Side-chain swaps in an antibody against an Arm DNA-binding domain protein

The target is an Arm DNA-binding domain-containing protein from Gammaproteobacteria, possibly just one domain of it. The binder is an antibody Fv.

Target sequence: MALSDTKLRGLYGKPYSGPAEITDGDGLSVRITPAGTITFQYRYRWNGKPVRLTVGRYPSTSLKDARVIVGEMRALYMKGVNPKNYFAPSDGELNRPGNP

Starting design: VH: EVQLVESGGGLVQPGGSLRLSCAASGFDISDYAIHWVRQAPGKGLEWVAYIIEILDKTYYADSVKGRFTISADTSKNTAYLQMNSLRAEDTAVYYCARPRSKNPLSKITFAYWGQGTLVTVSS VL: DIQMTQSPSSLSASVGDRVTITCRASQSIGNRLAWYQQKPGKAPKLLIYSASTLFSGVPSRFSGSRSGTDFTLTISSLQPEDFATYYCQQDIPSFPSTFGQGTKVEIK

Folding the sequences together gives this model.
């Protein structure tokens, strides 16, 4: 695991010039903007195509919570269920507008 | 329309057993977390257990662990709470609840609730 | 094991008053907090999720906010139908889930 809470706390909200993406493992990574915005994402392949799902934003979503969420998405993936199906339009927590 | 209907509540003696049902309509229970939340008379809300059938995942509050079993019958679109070794402290209205979405990030933001079923554990 | 501490435990207010209820998490939960309204004899109703997002059909007089681990539910102009008990709930994947102990709002 390449990420730690200490590392994310040190990066958050500060000017950032490093790699735009840092991997934690098992498909979990963070995307970091030059302004220090940190977004957790889950990456996997489905029918040969790459898929990326936004899991949450630090610090609103903790690293611990992101790992739990990605673990559940990975479990769906391992059962042959597309994790994308569990990001229904009615969920506003993943930066989606609108209602159920 | 999403609906949840609890049944199976009643009066039972300490040490007894009871099975609650949560009949769902308007959605497939295999896709969502289904929760039981209870409320003792005049008291606040207490989360009891959940099942996420598609993940084969269950979780229980410490207060009920080993005594209660949550399950689902997807062919009947119904979840169950088997309550064994009941105690006076288990007296409550029991609600089943479903989150707003099936998204793992929001599996406990309970947008849909049943009407509740009363369980009374009394000598 | 996250404790949600709600205050006050009860309050009385007049129609038209601004009412504020607070909930404090014992550790960081980000914006993962929901607010519920419960009237006597009824199931709870979801008001707000993700700390500040109104659920569908909830009147705009309800709002939620966050400052660190402190969360606030505000009713900007209390209405007679807002007599109820209000609960906060932490909504994080790292269970177990916990509710605040509730705040009873009584209309004078």
């Amino acid at each position: 695991m390449a990420l730690s809470d200490t590392k994310l706390r040190g990066l958050y909200g500060k000017p950032y010039s490093g790699p735009a993406e840092i991997t934690d493992g098992d498909g979990l990574s963070v995307r970091i903007t030059p302004a220090g915005t940190i977004t957790f994402q889950y990456r996997y392949r489905w029918n040969g195509k790459p898929v990326r799902l936004t899991v949450g934003r630090y610090p609103s979503t903790s690293l611990k919570d992101a790992r739990v969420i990605v673990g559940e998405m990975r479990a769906l993936y391992m059962k042959g269920v597309n994790p994308k199906n569990y990001f229904a339009p009615s969920d506003g927590e993943l930066n989606r507008p609108g209602n159920p | 329309e999403v609906q949840l209907v609890e049944s199976g509540g009643g009066l039972v003696q300490p040490g007894g057993s009871l099975r609650l049902s949560c009949a769902a309509s308007g959605f497939d229970i295999s896709d969502y977390a289904i929760h039981w939340v209870r409320q003792a008379p005049g008291k606040g809300l207490e989360w009891v257990a959940y099942i996420i059938e598609i993940l084969d995942k269950t979780y229980y509050a410490d207060s009920v662990k080993g005594r209660f079993t949550i399950s689902a019958d997807t062919s009947k679109n119904t979840a169950y709470l088997q309550m064994n070794s009941l105690r006076a402290e288990d007296t409550a209205v029991y609600y089943c609840a479903r989150p707003r979405s099936k998204n793992p990030l929001s599996k406990i933001t309970f947008a849909y609730w049943g009407q509740g079923t009363l369980v009374t554990v009394s000598s | 094991d996250i404790q949600m501490t709600q205050s006050p435990s009860s309050l009385s207010a007049s129609v038209g008053d601004r009412v504020t209820i607070t909930c404090r998490a014992s550790q960081s939960i980000g914006n993962r907090l929901a607010w519920y309204q419960q009237k006597p004899g009824k199931a709870p109703k979801l008001l707000i999720y993700s700390a500040s997002t109104l659920f569908s059909g909830v009147p705009s007089r309800f709002s939620g906010s966050r400052s660190g681990t402190d969360f606030t539910l505000t009713i900007s102009s209390l209405q007679p139908e807002d007599f109820a008990t209000y609960y906060c709930q932490q909504d994080i994947p790292s269970f177990p889930s916990t509710f605040g102990q509730g705040t009873k709002v009584e209309i004078k």

The starting site spans a helical surface from K64 to K79, plus Y86 and nearby loops. Target residues have no prefix, while H: and L: mark the binder's heavy and light chains, each numbered sequentially. All structures and binding outcomes here are computed, not measured. Each candidate modifies the best design so far, the incumbent, and is compared with it.

1. What does H:R100->T do to a CDR-H3 arginine that forms a salt bridge with D91? Result: Predicted affinity is about the same, and the incumbent stays. Threonine makes no lasting contact, but the pose shifts and neighboring residues gain contacts with F87, perhaps offsetting the loss.

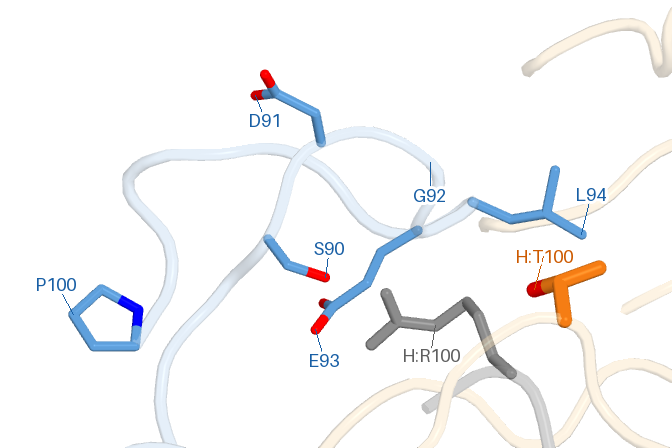
H:R100->T near D91 and E93, with the old side chain gray, the new one orange and target residues blue. Throughout, dashed lines are the polar contacts of just the one model drawn; the text goes by what most predictions agree on, which may be fewer bonds.

2. How does L:S50->Y + L:S94->R fare? The first serine has no steady contact; the second touches K64 and hydrogen-bonds to D65. Result: Predicted binding is essentially unchanged, so neither swap is kept. The tyrosine finds no partner. L:R94 forms a salt bridge with D65, but the shifted pose loses the one between H:K107 and E72, possibly an even trade.

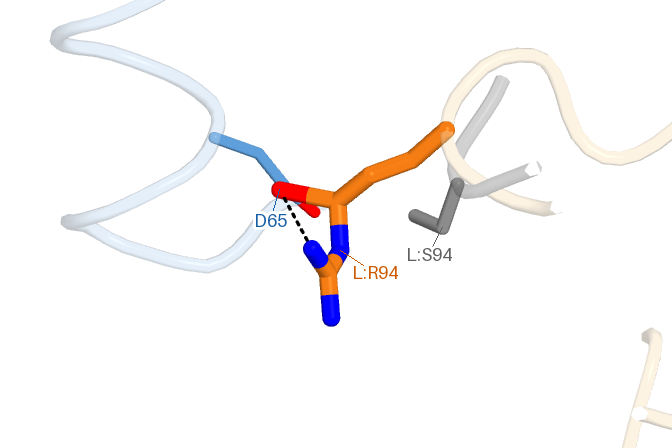
L:S94->R beside D65, with the old binder overlaid on the new pose.

3. What about H:D31->N + H:N103->D? H:D31 hydrogen-bonds to Y86, while H:N103 bonds to the Y86 backbone and D91 and rests against F87. Result: Predicted binding is weaker. No reliable pose emerges, so contacts cannot explain the decline, and neither swap can be singled out.

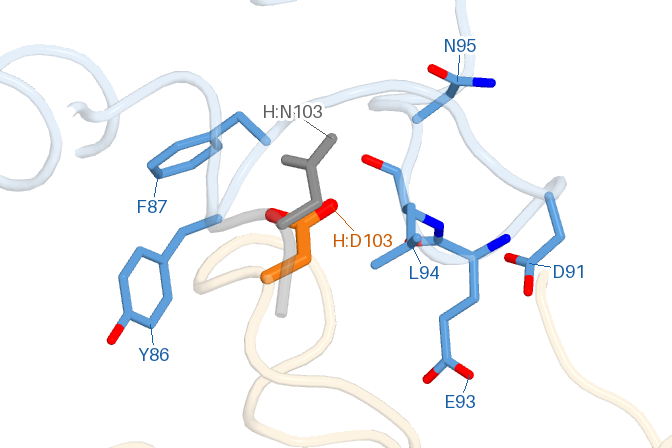
H:N103->D with Y86, F87 and D91.

4. What follows from L:G30->S, at a CDR-L1 glycine that grazes S60? Result: This candidate is expected to be a weaker binder. Its placement is uncertain, but the loop may need backbone shapes that glycine adopts most easily.

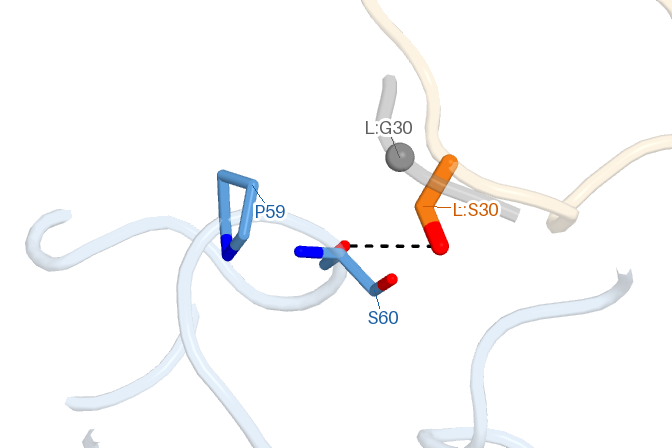
L:G30->S near P59 and S60.

5. How does H:K57->Y play out, given this CDR-H2 lysine's salt bridge with E72? Result: Predicted affinity is lower. There is no dependable pose to inspect, though losing the positive charge opposite E72 is a plausible cause.

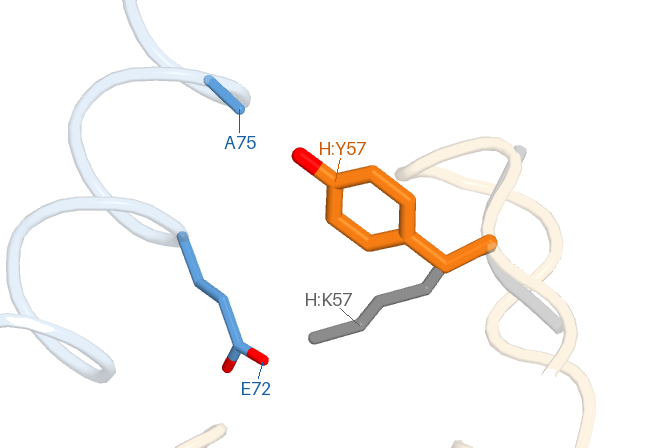
H:K57->Y near E72 and A75, with the variant overlaid on the earlier pose.

6. What happens with L:I92->T, where the CDR-L3 isoleucine only brushes D65? Result: Predicted binding is much stronger, making this the incumbent. Threonine also just brushes D65, but the pose shifts and L:S94 gains a hydrogen bond to the D65 backbone. The H:R100 and H:K107 salt bridges and the L:R32 bond to T61 disappear. A smaller, polar side chain may seat the loop better, although the contacts do not explain so large a gain.

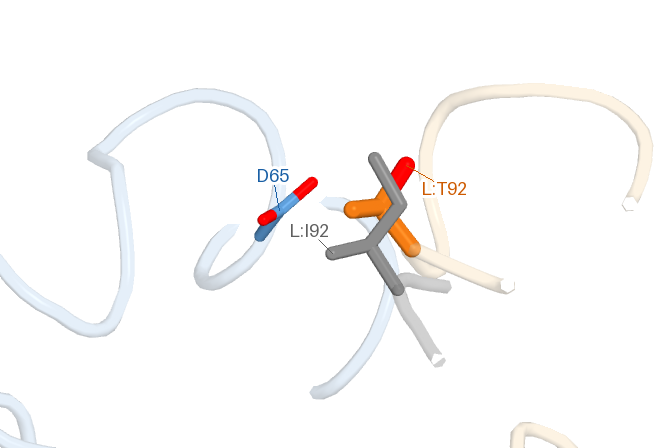
L:I92->T beside D65.

7. Where does H:I52->L + L:P93->A lead? H:I52 skims E72, and L:P93 lies against D65, V68 and I69. Result: Predicted affinity is far lower. The complex cannot be placed with confidence. Losing proline's rigidity and fit against the helix may be responsible, but the heavy-chain swap could also matter.

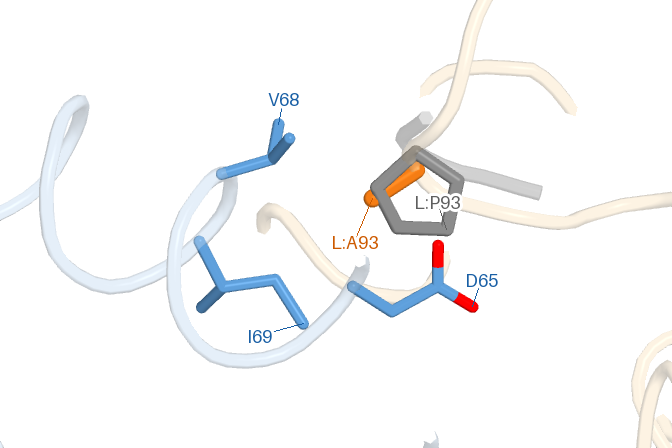
L:P93->A with D65, V68 and I69.

8. What comes of H:P104->L + L:R32->Y? The proline rests on Y86, while the arginine lightly contacts T61, D65 and I69. Result: The candidate is expected to be a stronger binder and becomes the incumbent. H:L104 contacts Y86 and F87 and makes a backbone hydrogen bond with Y86. L:Y32 bonds to T61, and H:K107 regains E72. Leucine offers a backbone NH that proline lacks, which may help, though neither swap is tested alone.

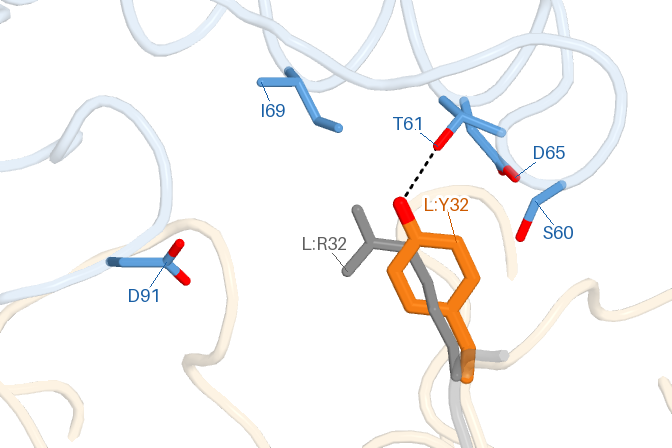
L:R32->Y with T61, D65 and I69.

9. What does H:L105->R do where leucine nestles against I69 and F87? Result: Predicted affinity holds about level, and leucine stays. Arginine keeps the F87 contact and hydrogen-bonds to the backbones of T54, V55 and A88. Those bonds may merely repay the cost of drawing a charge out of water.

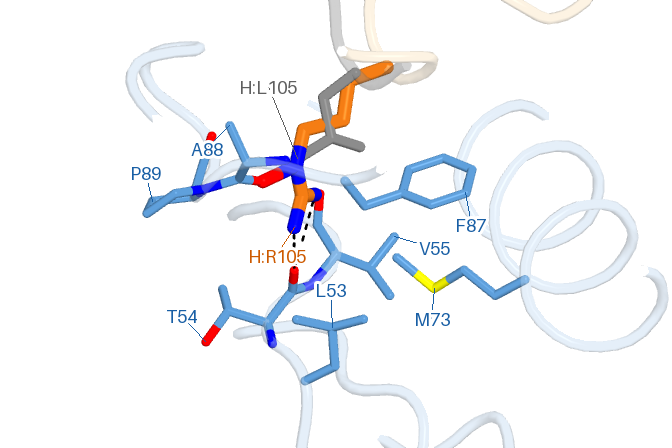
H:L105->R among T54, V55, F87 and A88.

10. How about L:T92->D, at the threonine just within reach of D65? Result: Predicted binding is much weaker. Aspartate makes no stable contact, the pose moves, L:P93 loses V68, and L:S94 loses a backbone bond to D65. Repulsion from the acidic D65 is a likely cause.

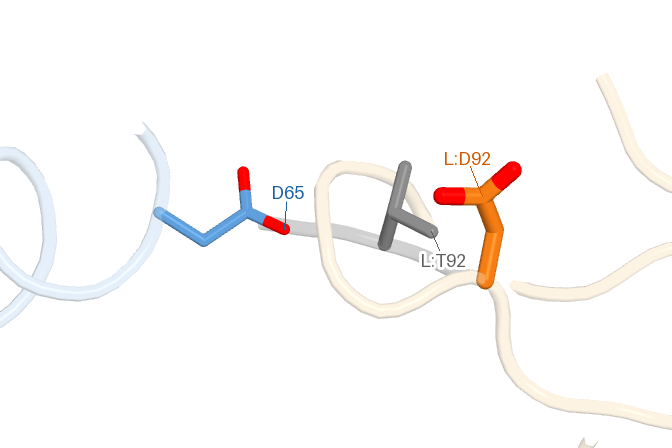
L:T92->D beside D65.

11. What is the effect of H:R100->K + L:G30->L? The arginine now has no steady partner, and the glycine grazes S60. Result: Predicted affinity is lower. Lysine is also unengaged, while leucine settles against S60 in a shifted pose. Together with candidate 4, this suggests that glycine matters more than added contact.

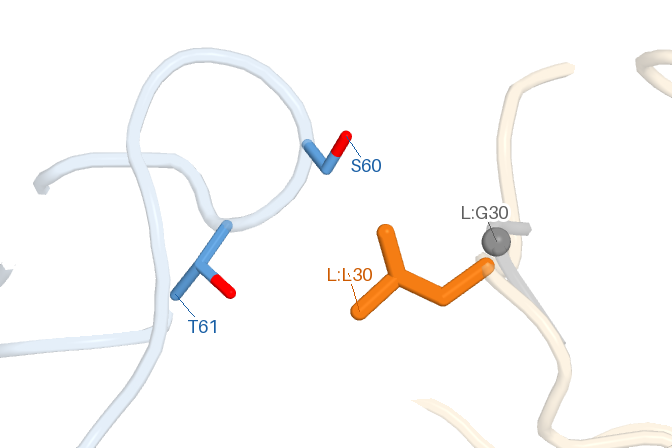
L:G30->L near S60 and T61, with the old binder overlaid on the new pose.

12. How does H:N103->D + L:F95->Y compare? The asparagine now hydrogen-bonds to the A88 backbone, and the phenylalanine skims K64. Result: Predicted binding is stronger, and both swaps enter the incumbent. L:Y95 still only skims K64. H:D103 forms a salt bridge with R96 despite lying near the acidic E93, and L:N31 engages P97. Recruiting the target's C-terminal tail may explain the gain. The aspartate is not isolated, however, and it also appears in the weaker candidate 3, with a different partner swap and background.

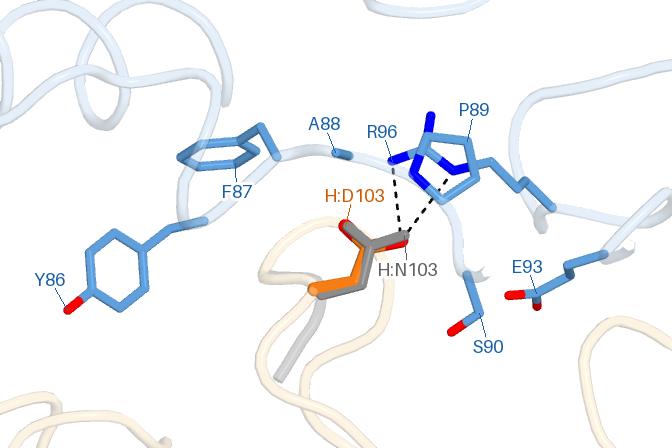
H:N103->D with A88, E93 and R96.

13. What happens with H:L104->A + L:Y32->S? The leucine contacts Y86 and F87, and the tyrosine now lies against P97 and G98. Result: This is expected to be a far weaker binder. Alanine hardly reaches the aromatic pair, serine has no lasting contact, and the shifted pose loses the R96 salt bridge. Bulk probably matters at one or both positions.

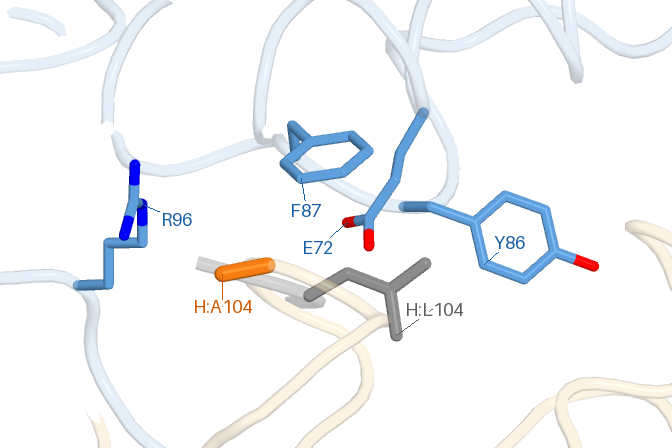
H:L104->A with Y86, F87 and R96.

14. What about H:D103->A + L:S50->R? The aspartate pairs with R96, while the serine now bonds to the N95 backbone and touches P97. Result: Predicted affinity is lower. The pose shifts, leaving alanine with glancing contacts and arginine with no steady ones. Either swap could loosen the hold on the tail.

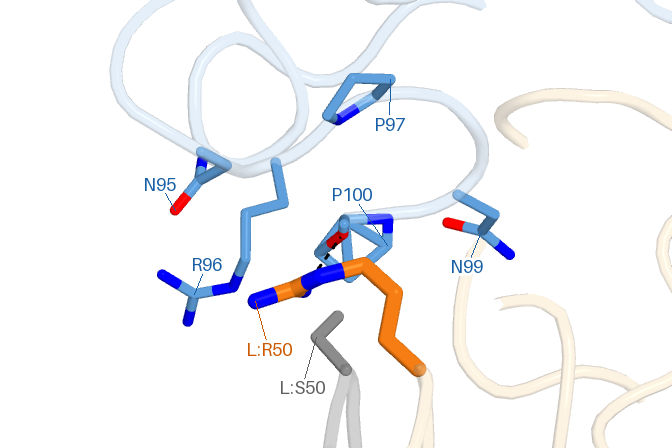
L:S50->R near N95, R96 and P97.

15. How does H:S101->T + H:L105->R fare? The serine brushes S90, and the leucine contacts I69, F87 and R96. Result: Predicted binding is weaker. Threonine is unengaged, while arginine keeps I69 and F87 and bonds to the T54 backbone. The pose moves and L:N31 loses P97, which may account for the decline.

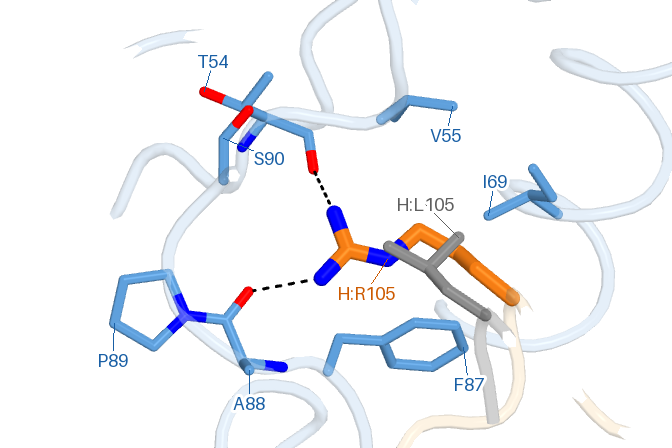
H:L105->R with T54, I69 and F87.

16. And H:E53->T + H:L105->R, replacing the same leucine and a glutamate that grazes K79? Result: Predicted affinity is about unchanged, so the incumbent stays. Threonine has no steady contact, while arginine bonds to the T54 backbone and touches V55, I69 and F87. Arginine again seems tolerated, which casts suspicion on H:S101->T, or its combination with arginine, in candidate 15.

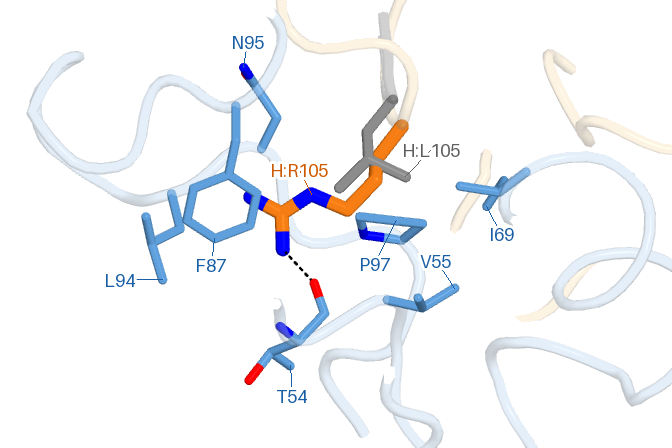
H:L105->R with T54, V55, I69 and F87.

17. What does L:G30->P + L:S94->N do? The glycine skims S60 and P97, and the serine hydrogen-bonds with K64 and D65. Result: Predicted binding is far weaker. Proline only brushes S60, and asparagine keeps D65 but loses K64. L:N31 loses its bonds to P97 and N99, and H:K107 its salt bridge. A stiffened CDR-L1 or a poorer fit in CDR-L3 could be responsible.

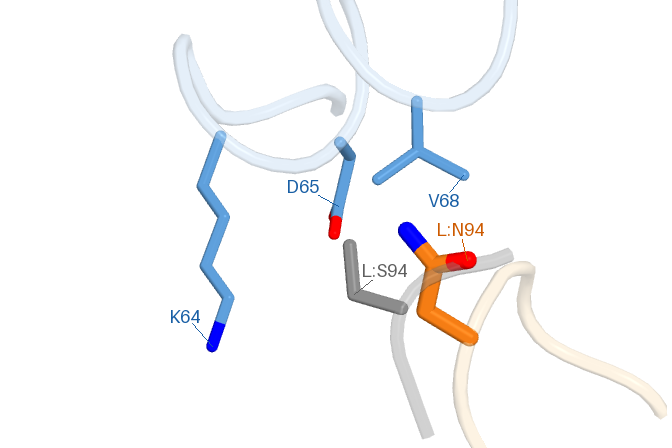
L:S94->N with K64, D65 and V68.

The best design overall is candidate 12, which carries H:N103->D + H:P104->L + L:R32->Y + L:I92->T + L:F95->Y. Its predicted affinity is far higher than the starting design's, and its interface is modelled with confidence.

Final design: VH: EVQLVESGGGLVQPGGSLRLSCAASGFDISDYAIHWVRQAPGKGLEWVAYIIEILDKTYYADSVKGRFTISADTSKNTAYLQMNSLRAEDTAVYYCARPRSKDLLSKITFAYWGQGTLVTVSS VL: DIQMTQSPSSLSASVGDRVTITCRASQSIGNYLAWYQQKPGKAPKLLIYSASTLFSGVPSRFSGSRSGTDFTLTISSLQPEDFATYYCQQDTPSYPSTFGQGTKVEIK

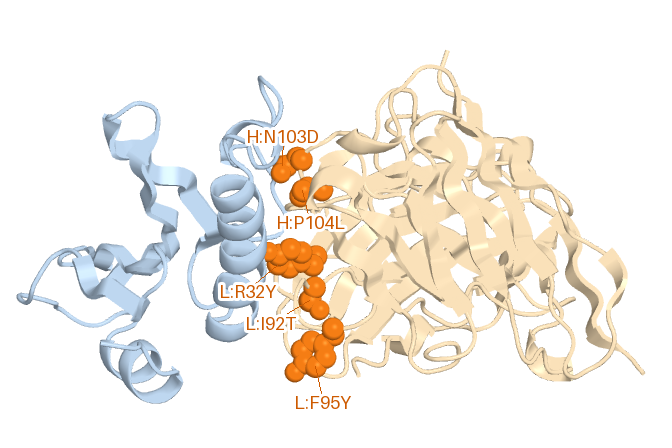
The final complex, with the target pale blue, the binder pale orange and side chains that differ from the start as orange spheres.

So what does this target want? Along the helix, the predictions favor compact CDR-L3 residues: L:P93 against V68 and I69, L:S94 bonding to K64 and D65, and a small, neutral, polar L:T92, the only gain traced to a single swap. Farther along, they favor complementary charges, with H:K57 and H:K107 facing E72 and H:D56 facing K79, while the hydrophobic H:I54 and H:L55 cover L76.

Around Y86 and F87, the predictions favor hydrophobic bulk from H:L104 and H:L105, though arginine can stand in for the latter. At the tail, they favor an acidic H:D103 by R96, an aromatic L:Y32 on P97, and small polar groups at L:N31 and L:S50 bonding to the backbone. Much of this rests on paired swaps or contacts alone.

The predictions argue against a negative charge at L:T92, replacing L:G30, and trading H:K57 for tyrosine. They also disfavor shrinking H:L104 and L:Y32 together. New hydrogen bonds or salt bridges are not enough to justify a swap, since several candidates gain them with no rise in predicted affinity.